The starting design is a nanobody with no settled place on its target: the prediction cannot position it with confidence. That target is a Stage 0 sporulation protein A homolog from Desulfosporosinus, possibly a single domain of it.

Target: MPSELILVVDDNAGIRGLLKEVLESKGYKVEIAQNGKEAIEKFHKCVPSVVLLDSRMPGMNGVKVAEILKAVSPELPIIMISSYSEQRDIKIAQEKGFVSYSLTKPFDINEINKLLHTFLFHEVD

Starting nanobody: QVQLVESGGGLVQAGGSLRLSCAASGYIDSADAVGWYRQAPGKERELVAGIFEDEEFYYYADSVKGRFTISRDNAKNTVYLQMNSLKPEDTAVYYCAAWGDDDDDVQYWGQGTQVTVSS

The predicted pose of the binder on its target:
């Protein structure tokens, strides 16, 4: 299978680094963005197949980023990473079609690989 | 500047257990990712286990899942790798690693500790 490009958006360097390391070990290509502005810029530059998006970031929050990206690319899978306290806001964003799936902390990073297979290859685990 | 020092390696029979420790000589923010890599002779270094944000994110390689447990004691500024049910293929040099605030790559590496599992 050709490798797919994943855009990882998180303001924390440790999270970006760990996610990039794990996803690349699974054969994905990974681009990173540390904020919403950079995410939008890189989206236009590299056209990712899936976006992993932190819900809370300084400046533009993840739901707003998701809304902007979905306006340009309605079929783009956006997987939101969120805390338990954010579940209500994320559910609203899902109902509006901005967010494709939500992972609530704490979670095993290997769950992301299963989700990527579902969205990219339509495979059943 | 952070210095990482591994300990707890050694020679053990298959099926045995070891606990690796990684002491940090500087401050590691609880939000930073920390992990354990290993490198067997003639092979590339591989990520074995990782942990971030006081256990909110975790990773284990498939080859060690269910046998190894990573943990963190912020009060002691120490990271542990509990290794159970050891197999000869776990033989490697084990490195402690930490990813820092302003870098998307591993910022600090330990010197490594040898683990040898005999059949």
């Amino acid at each position: 299978m050709p490798s797919e490009l994943i855009l990882v958006v998180d303001d924390n360097a440790g999270i970006r680094g760990l996610l990039k390391e794990v996803l690349e070990s699974k054969g994905y290509k990974v681009e990173i963005a540390q904020n919403g502005k950079e995410a939008i810029e890189k989206f236009h530059k590299c056209v990712p197949s899936v976006v992993l998006l932190d819900s809370r970031m300084p400046g533009m929050n993840g739901v707003k980023v998701a809304e902007i990206l979905k306006a340009v690319s309605p079929e783009l899978p956006i997987i939101m990473i969120s805390s338990y306290s954010e579940q209500r806001d994320i559910k609203i964003a899902q109902e509006k079609g901005f967010v494709s799936y939500s992972l609530t902390k704490p979670f095993d990073i290997n769950e992301i690989n299963k989700l990527l297979h579902t969205f990219l290859f339509h495979e059943v685990d | 500047q952070v210095q990482l020092v591994e300990s707890g390696g050694g020679l053990v029979q298959a099926g045995g257990s070891l606990r690796l420790s990684c002491a940090a000589s500087g401050y590691i923010d609880s939000a930073d990712a920390v992990g354990w890599y290993r490198q067997a002779p003639g092979k590339e270094r591989e990520l074995v286990a990782g942990i971030f944000e006081d256990e909110e994110f975790y990773y284990y390689a498939d080859s060690v899942k269910g046998r190894f447990t990573i943990s963190r004691d912020n009060a002691k500024n120490t990271v542990y790798l509990q290794m159970n049910s050891l197999k000869p293929e776990d033989t490697a040099v084990y490195y402690c690693a930490a990813w820092g605030d302003d870098d998307d790559d591993v910022q600090y590496w330990g010197q490594g500790t040898q683990v040898t599992v005999s059949s």

Every structure and effect described here is computed, and nobody has measured binding. Each design mutates the incumbent, the best nanobody so far, and is compared with it. Residues are numbered sequentially along each chain, not by an antibody scheme.

## Design 1: positions 59 and 102

Problem: What happens with isoleucine in place of Tyr59 in CDR2 and glutamate in place of Asp102 in CDR3?

Solution: The pair is predicted to be harmful. It trades an aromatic ring for a branched chain and lengthens an acid, but with no reliable pose before or after, neither mutation can be singled out. The start remains the incumbent.

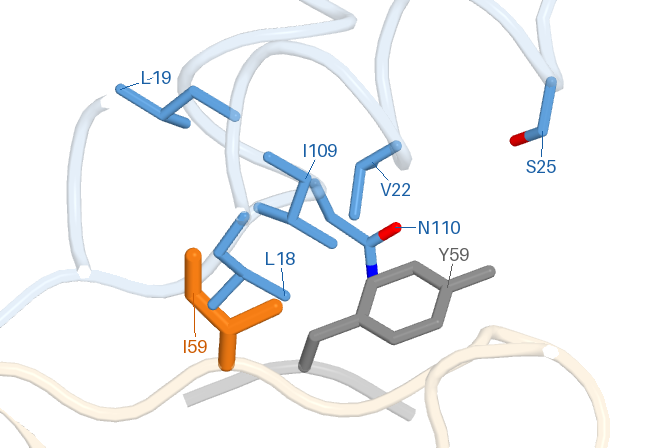
Isoleucine in place of Tyr59 near target Leu18, Val22 and Ile109, with the old side chain gray, the new one orange and target residues blue. Dashes in these pictures mark polar contacts in a single prediction; the discussion ignores those that don't recur across predictions.

## Design 2: position 59

Problem: How does asparagine in place of Tyr59 fare?

Solution: Computed binding goes down. Asparagine is smaller and more polar than tyrosine, but the pose is still uncertain, so contacts offer no explanation. Tyr59 stays.

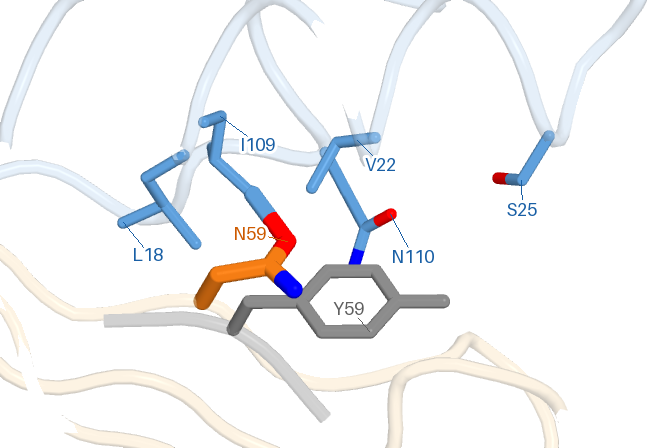
Asparagine in place of Tyr59, with target Val22, Ile109 and Asn110.

## Design 3: position 58

Problem: What does lysine in place of Tyr58, also in CDR2, do?

Solution: This mutation is predicted to be harmful and is dropped. A flexible positive side chain replaces a flat ring, and the nanobody remains without a dependable placement.

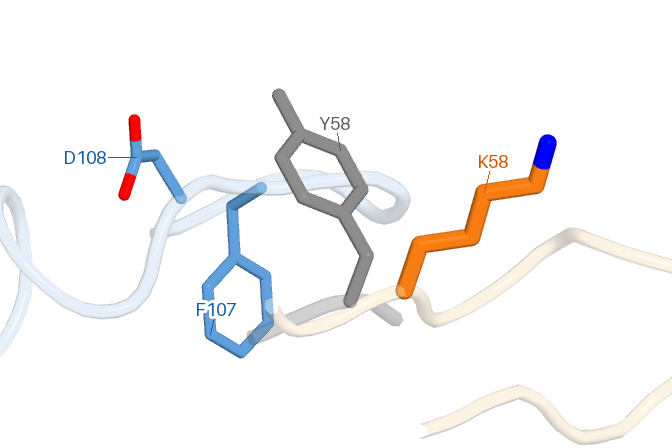
Lysine in place of Tyr58, with target Phe107 and Asp108.

## Design 4: position 58

Problem: And threonine in place of Tyr58?

Solution: Computed binding falls, and the incumbent stands. Threonine keeps a hydroxyl but, like lysine, lacks the ring. The ring may matter, though no trustworthy pose shows why.

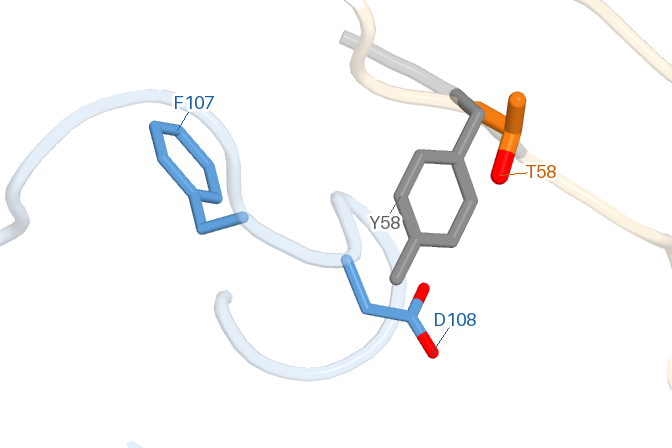
Threonine in place of Tyr58, with target Phe107 and Asp108.

## Design 5: position 104

Problem: What comes of glutamate in place of Asp104 in CDR3?

Solution: Computed binding goes up, making this the new incumbent. A definite pose emerges, in which Glu104 packs against the target's Arg16 and Ile32 and forms a salt bridge with Arg16. The charge is unchanged, so the likely benefit is reach: an extra methylene can bring the acid to the arginine while adding surface for packing.

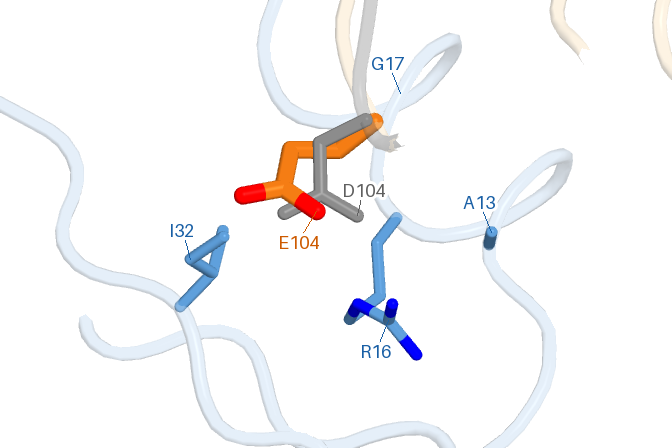
Glutamate in place of Asp104, with target Arg16, Gly17 and Ile32.

## Design 6: position 103

Problem: Next door in CDR3, what about methionine in place of Asp103?

Solution: It is predicted to be very harmful and is discarded. Asp103 only grazes the target's Ala13, yet with methionine the pose becomes uncertain again. So light a contact hardly explains the loss; perhaps the aspartate helps shape the loop that presents Glu104.

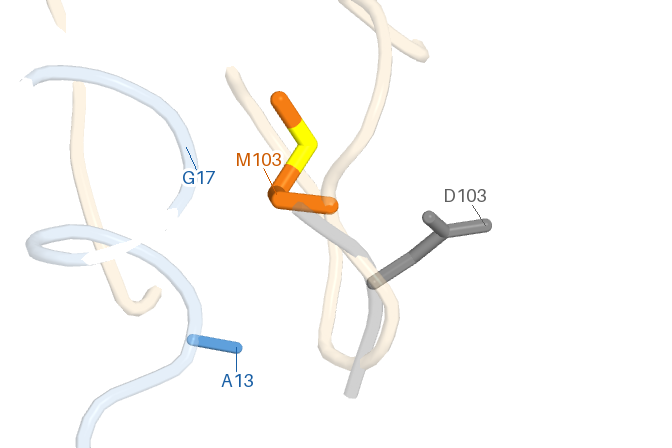
Methionine in place of Asp103, with target Ala13 and Gly17.

## Design 7: position 101

Problem: How does CDR3 respond to tryptophan in place of Asp101?

Solution: Computed binding goes down, so Asp101 stays. Both side chains merely brush the target's Ala13. The large ring finds no new packing, and the contacts do not account for the decline.

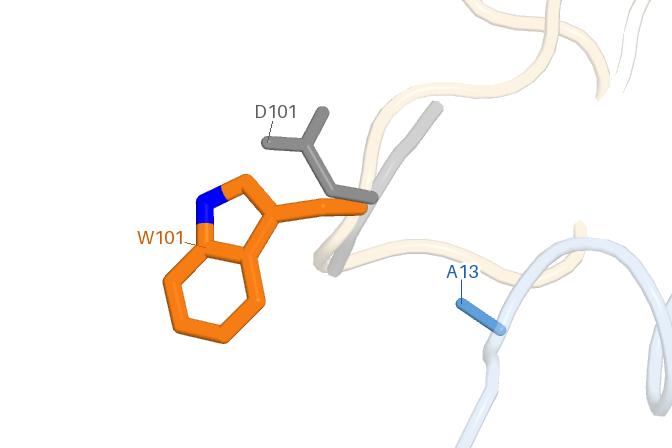
Tryptophan in place of Asp101, with target Ala13.

## Design 8: position 50

Problem: What is the effect of histidine in place of Gly50 in CDR2?

Solution: Computed binding drops sharply, and the incumbent holds. Gly50 makes faint contact with the target's Leu18, whereas the histidine version cannot be placed reliably. A plausible reading is that the missing side chain lets the target's helix come close, and a ring crowds it.

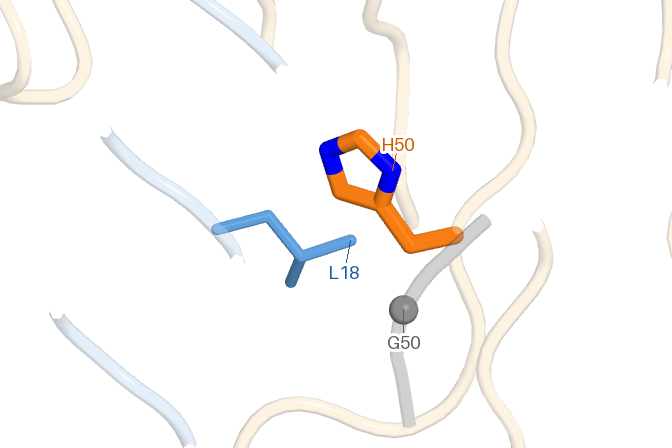
Histidine in place of Gly50, with target Leu18.

## Design 9: position 52

Problem: What follows from valine in place of Phe52 in CDR2?

Solution: The mutation is predicted to be helpful and is carried forward. Phe52 lies against the target's Asn12 and Ile15; valine keeps only Ile15, while the nanobody's Glu56 gains a salt bridge with target Lys105. A compact hydrophobic group may serve Ile15 well enough while letting the loop settle differently.

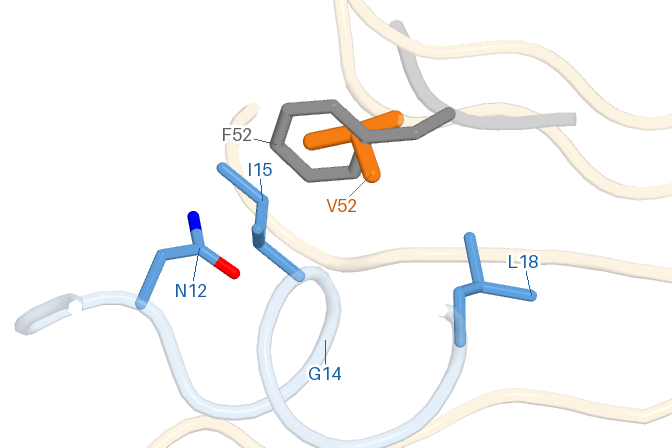
Valine in place of Phe52, with target Asn12, Gly14, Ile15 and Leu18.

## Design 10: positions 58 and 102

Problem: What about isoleucine in place of Tyr58 together with glycine in place of Asp102?

Solution: Together they are predicted to be harmful, and neither is kept. Tyr58 rests against the target's Phe107 and Asp108 and makes backbone-to-backbone hydrogen bonds with Phe107 and Ile109. Isoleucine retains only the bond to Ile109. The nanobody's Glu56 also loses its backbone bond to Phe107, although its Asp62 gains a salt bridge with target Lys26.

Position 102 skims target Ala13 either way. The ring may support the backbone pairing, which would fit the lysine and threonine results, but glycine's flexibility could share the blame.

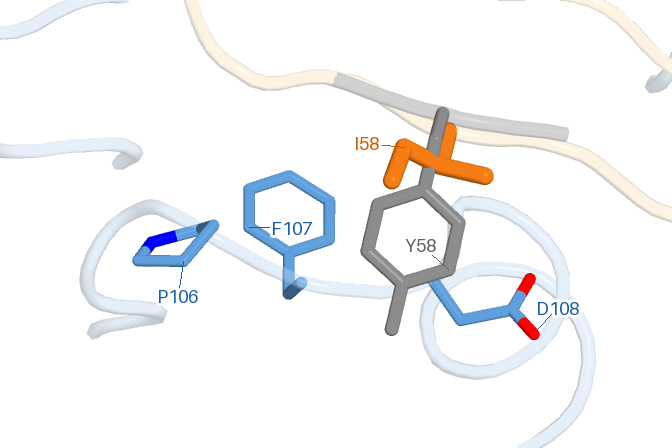
Isoleucine in place of Tyr58, with target Pro106, Phe107 and Asp108.

## Design 11: positions 32 and 101

Problem: How do histidine in place of Asp32 in CDR1 and glutamine in place of Asp101 fare together?

Solution: Computed binding goes up, and both join the incumbent. Position 32 has no consistent target contact before or after, and position 101 still just brushes target Ala13. The shifts come in CDR2: Glu55 now packs against target Ile15 and takes over the salt bridge to Lys105, while Glu56 gives up that bridge and its backbone bond to Phe107 and leans on Pro106.

Shedding negative charge from an acidic nanobody may act indirectly. Removing Asp101 does not help with tryptophan, however, and neither mutation can be credited alone.

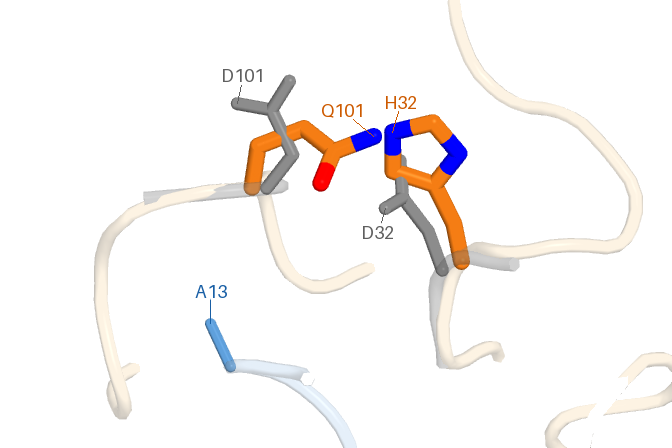
Histidine in place of Asp32 and glutamine in place of Asp101, with target Ala13.

## Design 12: position 52

Problem: What does proline in place of Val52 do?

Solution: It is predicted to be harmful, so valine stays. Proline still meets the target's Ile15, but the nanobody's Glu55 loses both its Ile15 packing and its Lys105 salt bridge. Glu56 moves from target Pro106 to Lys105 and recovers its backbone bond to Phe107. Proline is compact too, so its constrained backbone probably reshapes the loop unfavorably.

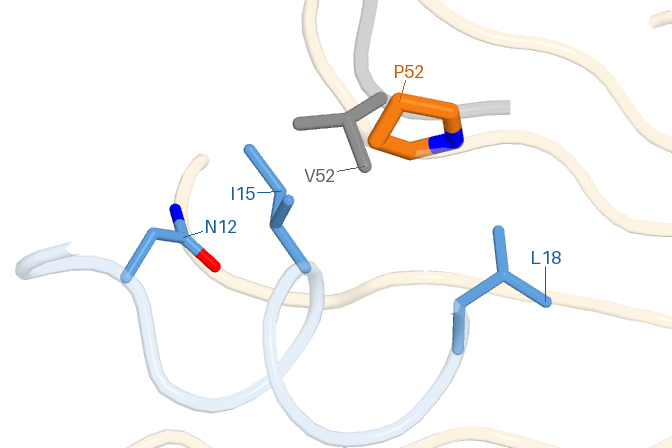
Proline in place of Val52, with target Asn12, Ile15 and Leu18.

## Design 13: position 59

Problem: What is the result of aspartate in place of Tyr59?

Solution: Computed binding declines, and the mutation is dropped. Tyrosine spans the target's Val22, Ile109 and Asn110, while aspartate reaches only Ile109. The nanobody's Tyr58 loses its backbone bond to Ile109 and its Glu104 leaves target Gly17, though its Leu47 picks up target Leu18. This largely hydrophobic patch seems to suit a broad ring, consistent with the results for asparagine and the pair containing isoleucine.

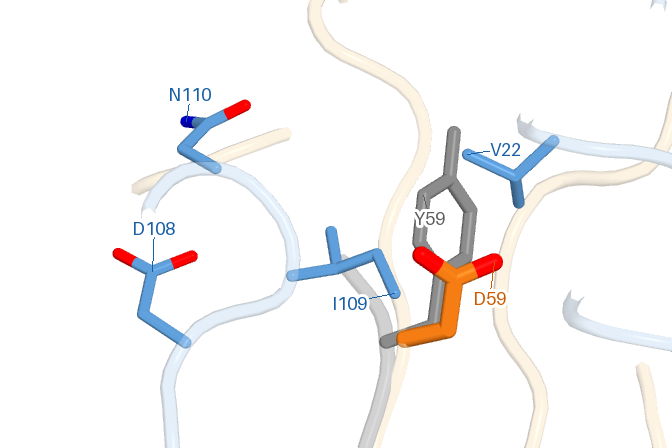
Aspartate in place of Tyr59, with target Val22, Asp108, Ile109 and Asn110.

## Design 14: position 101

Problem: What about methionine in place of Gln101?

Solution: The swap is predicted to be harmless, with binding about the same, and glutamine stays. Each only grazes the target's Ala13. This peripheral position appears to accept a slender, neutral side chain, polar or not.

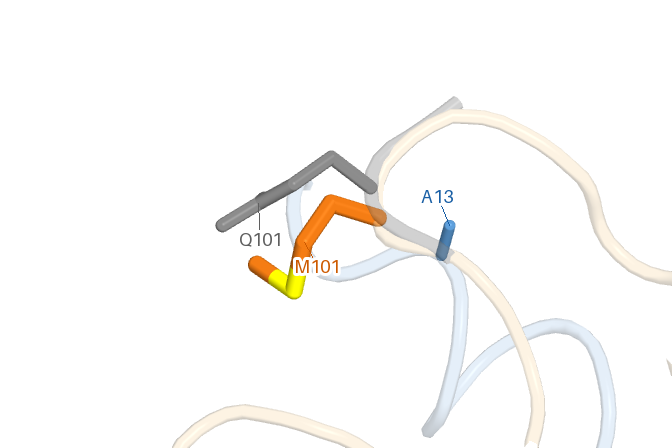
Methionine in place of Gln101, with target Ala13.

## Design 15: position 57

Problem: What happens with isoleucine in place of Phe57 in CDR2?

Solution: This is predicted to be helpful and becomes the incumbent. Phe57 packs among the target's Ile15, Leu19, Ile81, Lys105, Phe107 and Ile109. Isoleucine gives up Leu19 and Ile81 but keeps the rest, and the nanobody's Glu56 regains its backbone bond to Phe107. A shorter hydrophobic side chain may fill enough of the pocket while letting the backbones draw together.

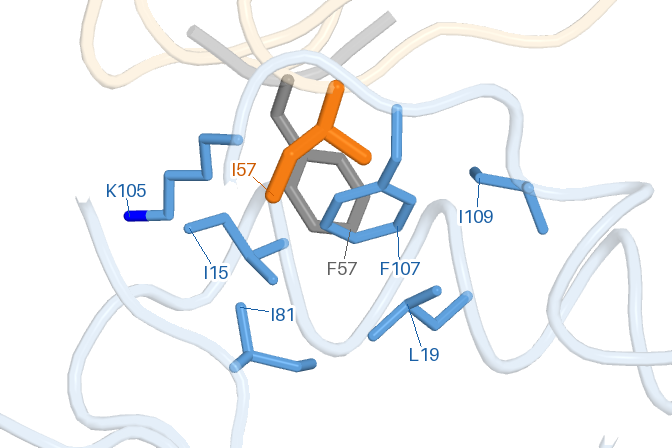
Isoleucine in place of Phe57, with target Ile15, Leu19, Ile81, Lys105, Phe107 and Ile109.

## What the target wants

Design 15 is the overall best, carrying His32, Val52, Ile57, Gln101 and Glu104. Its modelled interface is confident, and its computed binding is far above that of the start.

Final nanobody: QVQLVESGGGLVQAGGSLRLSCAASGYIDSAHAVGWYRQAPGKERELVAGIVEDEEIYYYADSVKGRFTISRDNAKNTVYLQMNSLKPEDTAVYYCAAWGQDDEDVQYWGQGTQVTVSS

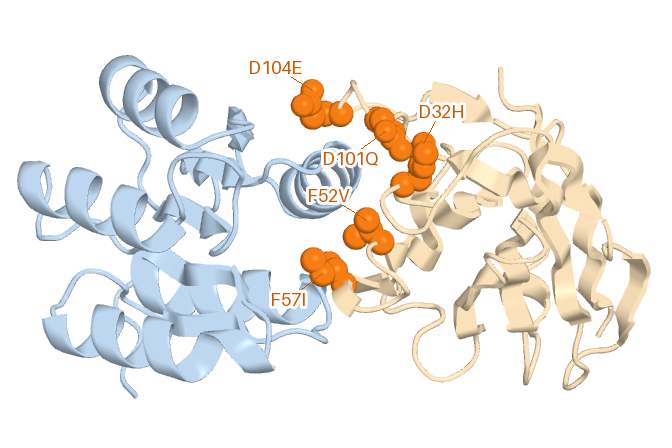
The final complex, with the target pale blue, the nanobody pale orange and the side chains that differ from the start as orange spheres.

The predictions favor a CDR2 that pairs its backbone, through Glu56 and Tyr58, with the target's Phe107 and Ile109. Around that pairing, they prefer compact, branched hydrophobic side chains at nanobody positions 52 and 57, both against target Ile15, and tyrosines at 58 and 59. From the framework, Tyr60 hydrogen-bonds to target Asn110 and Lys65 pairs with target Asp108.

Along the target's helix, the nanobody's Trp99 covers Gly17, Leu18 and Glu21, and its Tyr37 hydrogen-bonds to Glu21, though neither is varied here. The target's basic residues are met by acids: Arg16 by the nanobody's Glu104, and Lys105, in the final model, by its Glu53.

The predictions argue against bulk at nanobody position 50, proline at 52, tryptophan at 101, methionine at 103 and losing either CDR2 tyrosine. Even positions with little direct contact, such as Gly50 and Asp103, can be costly to change.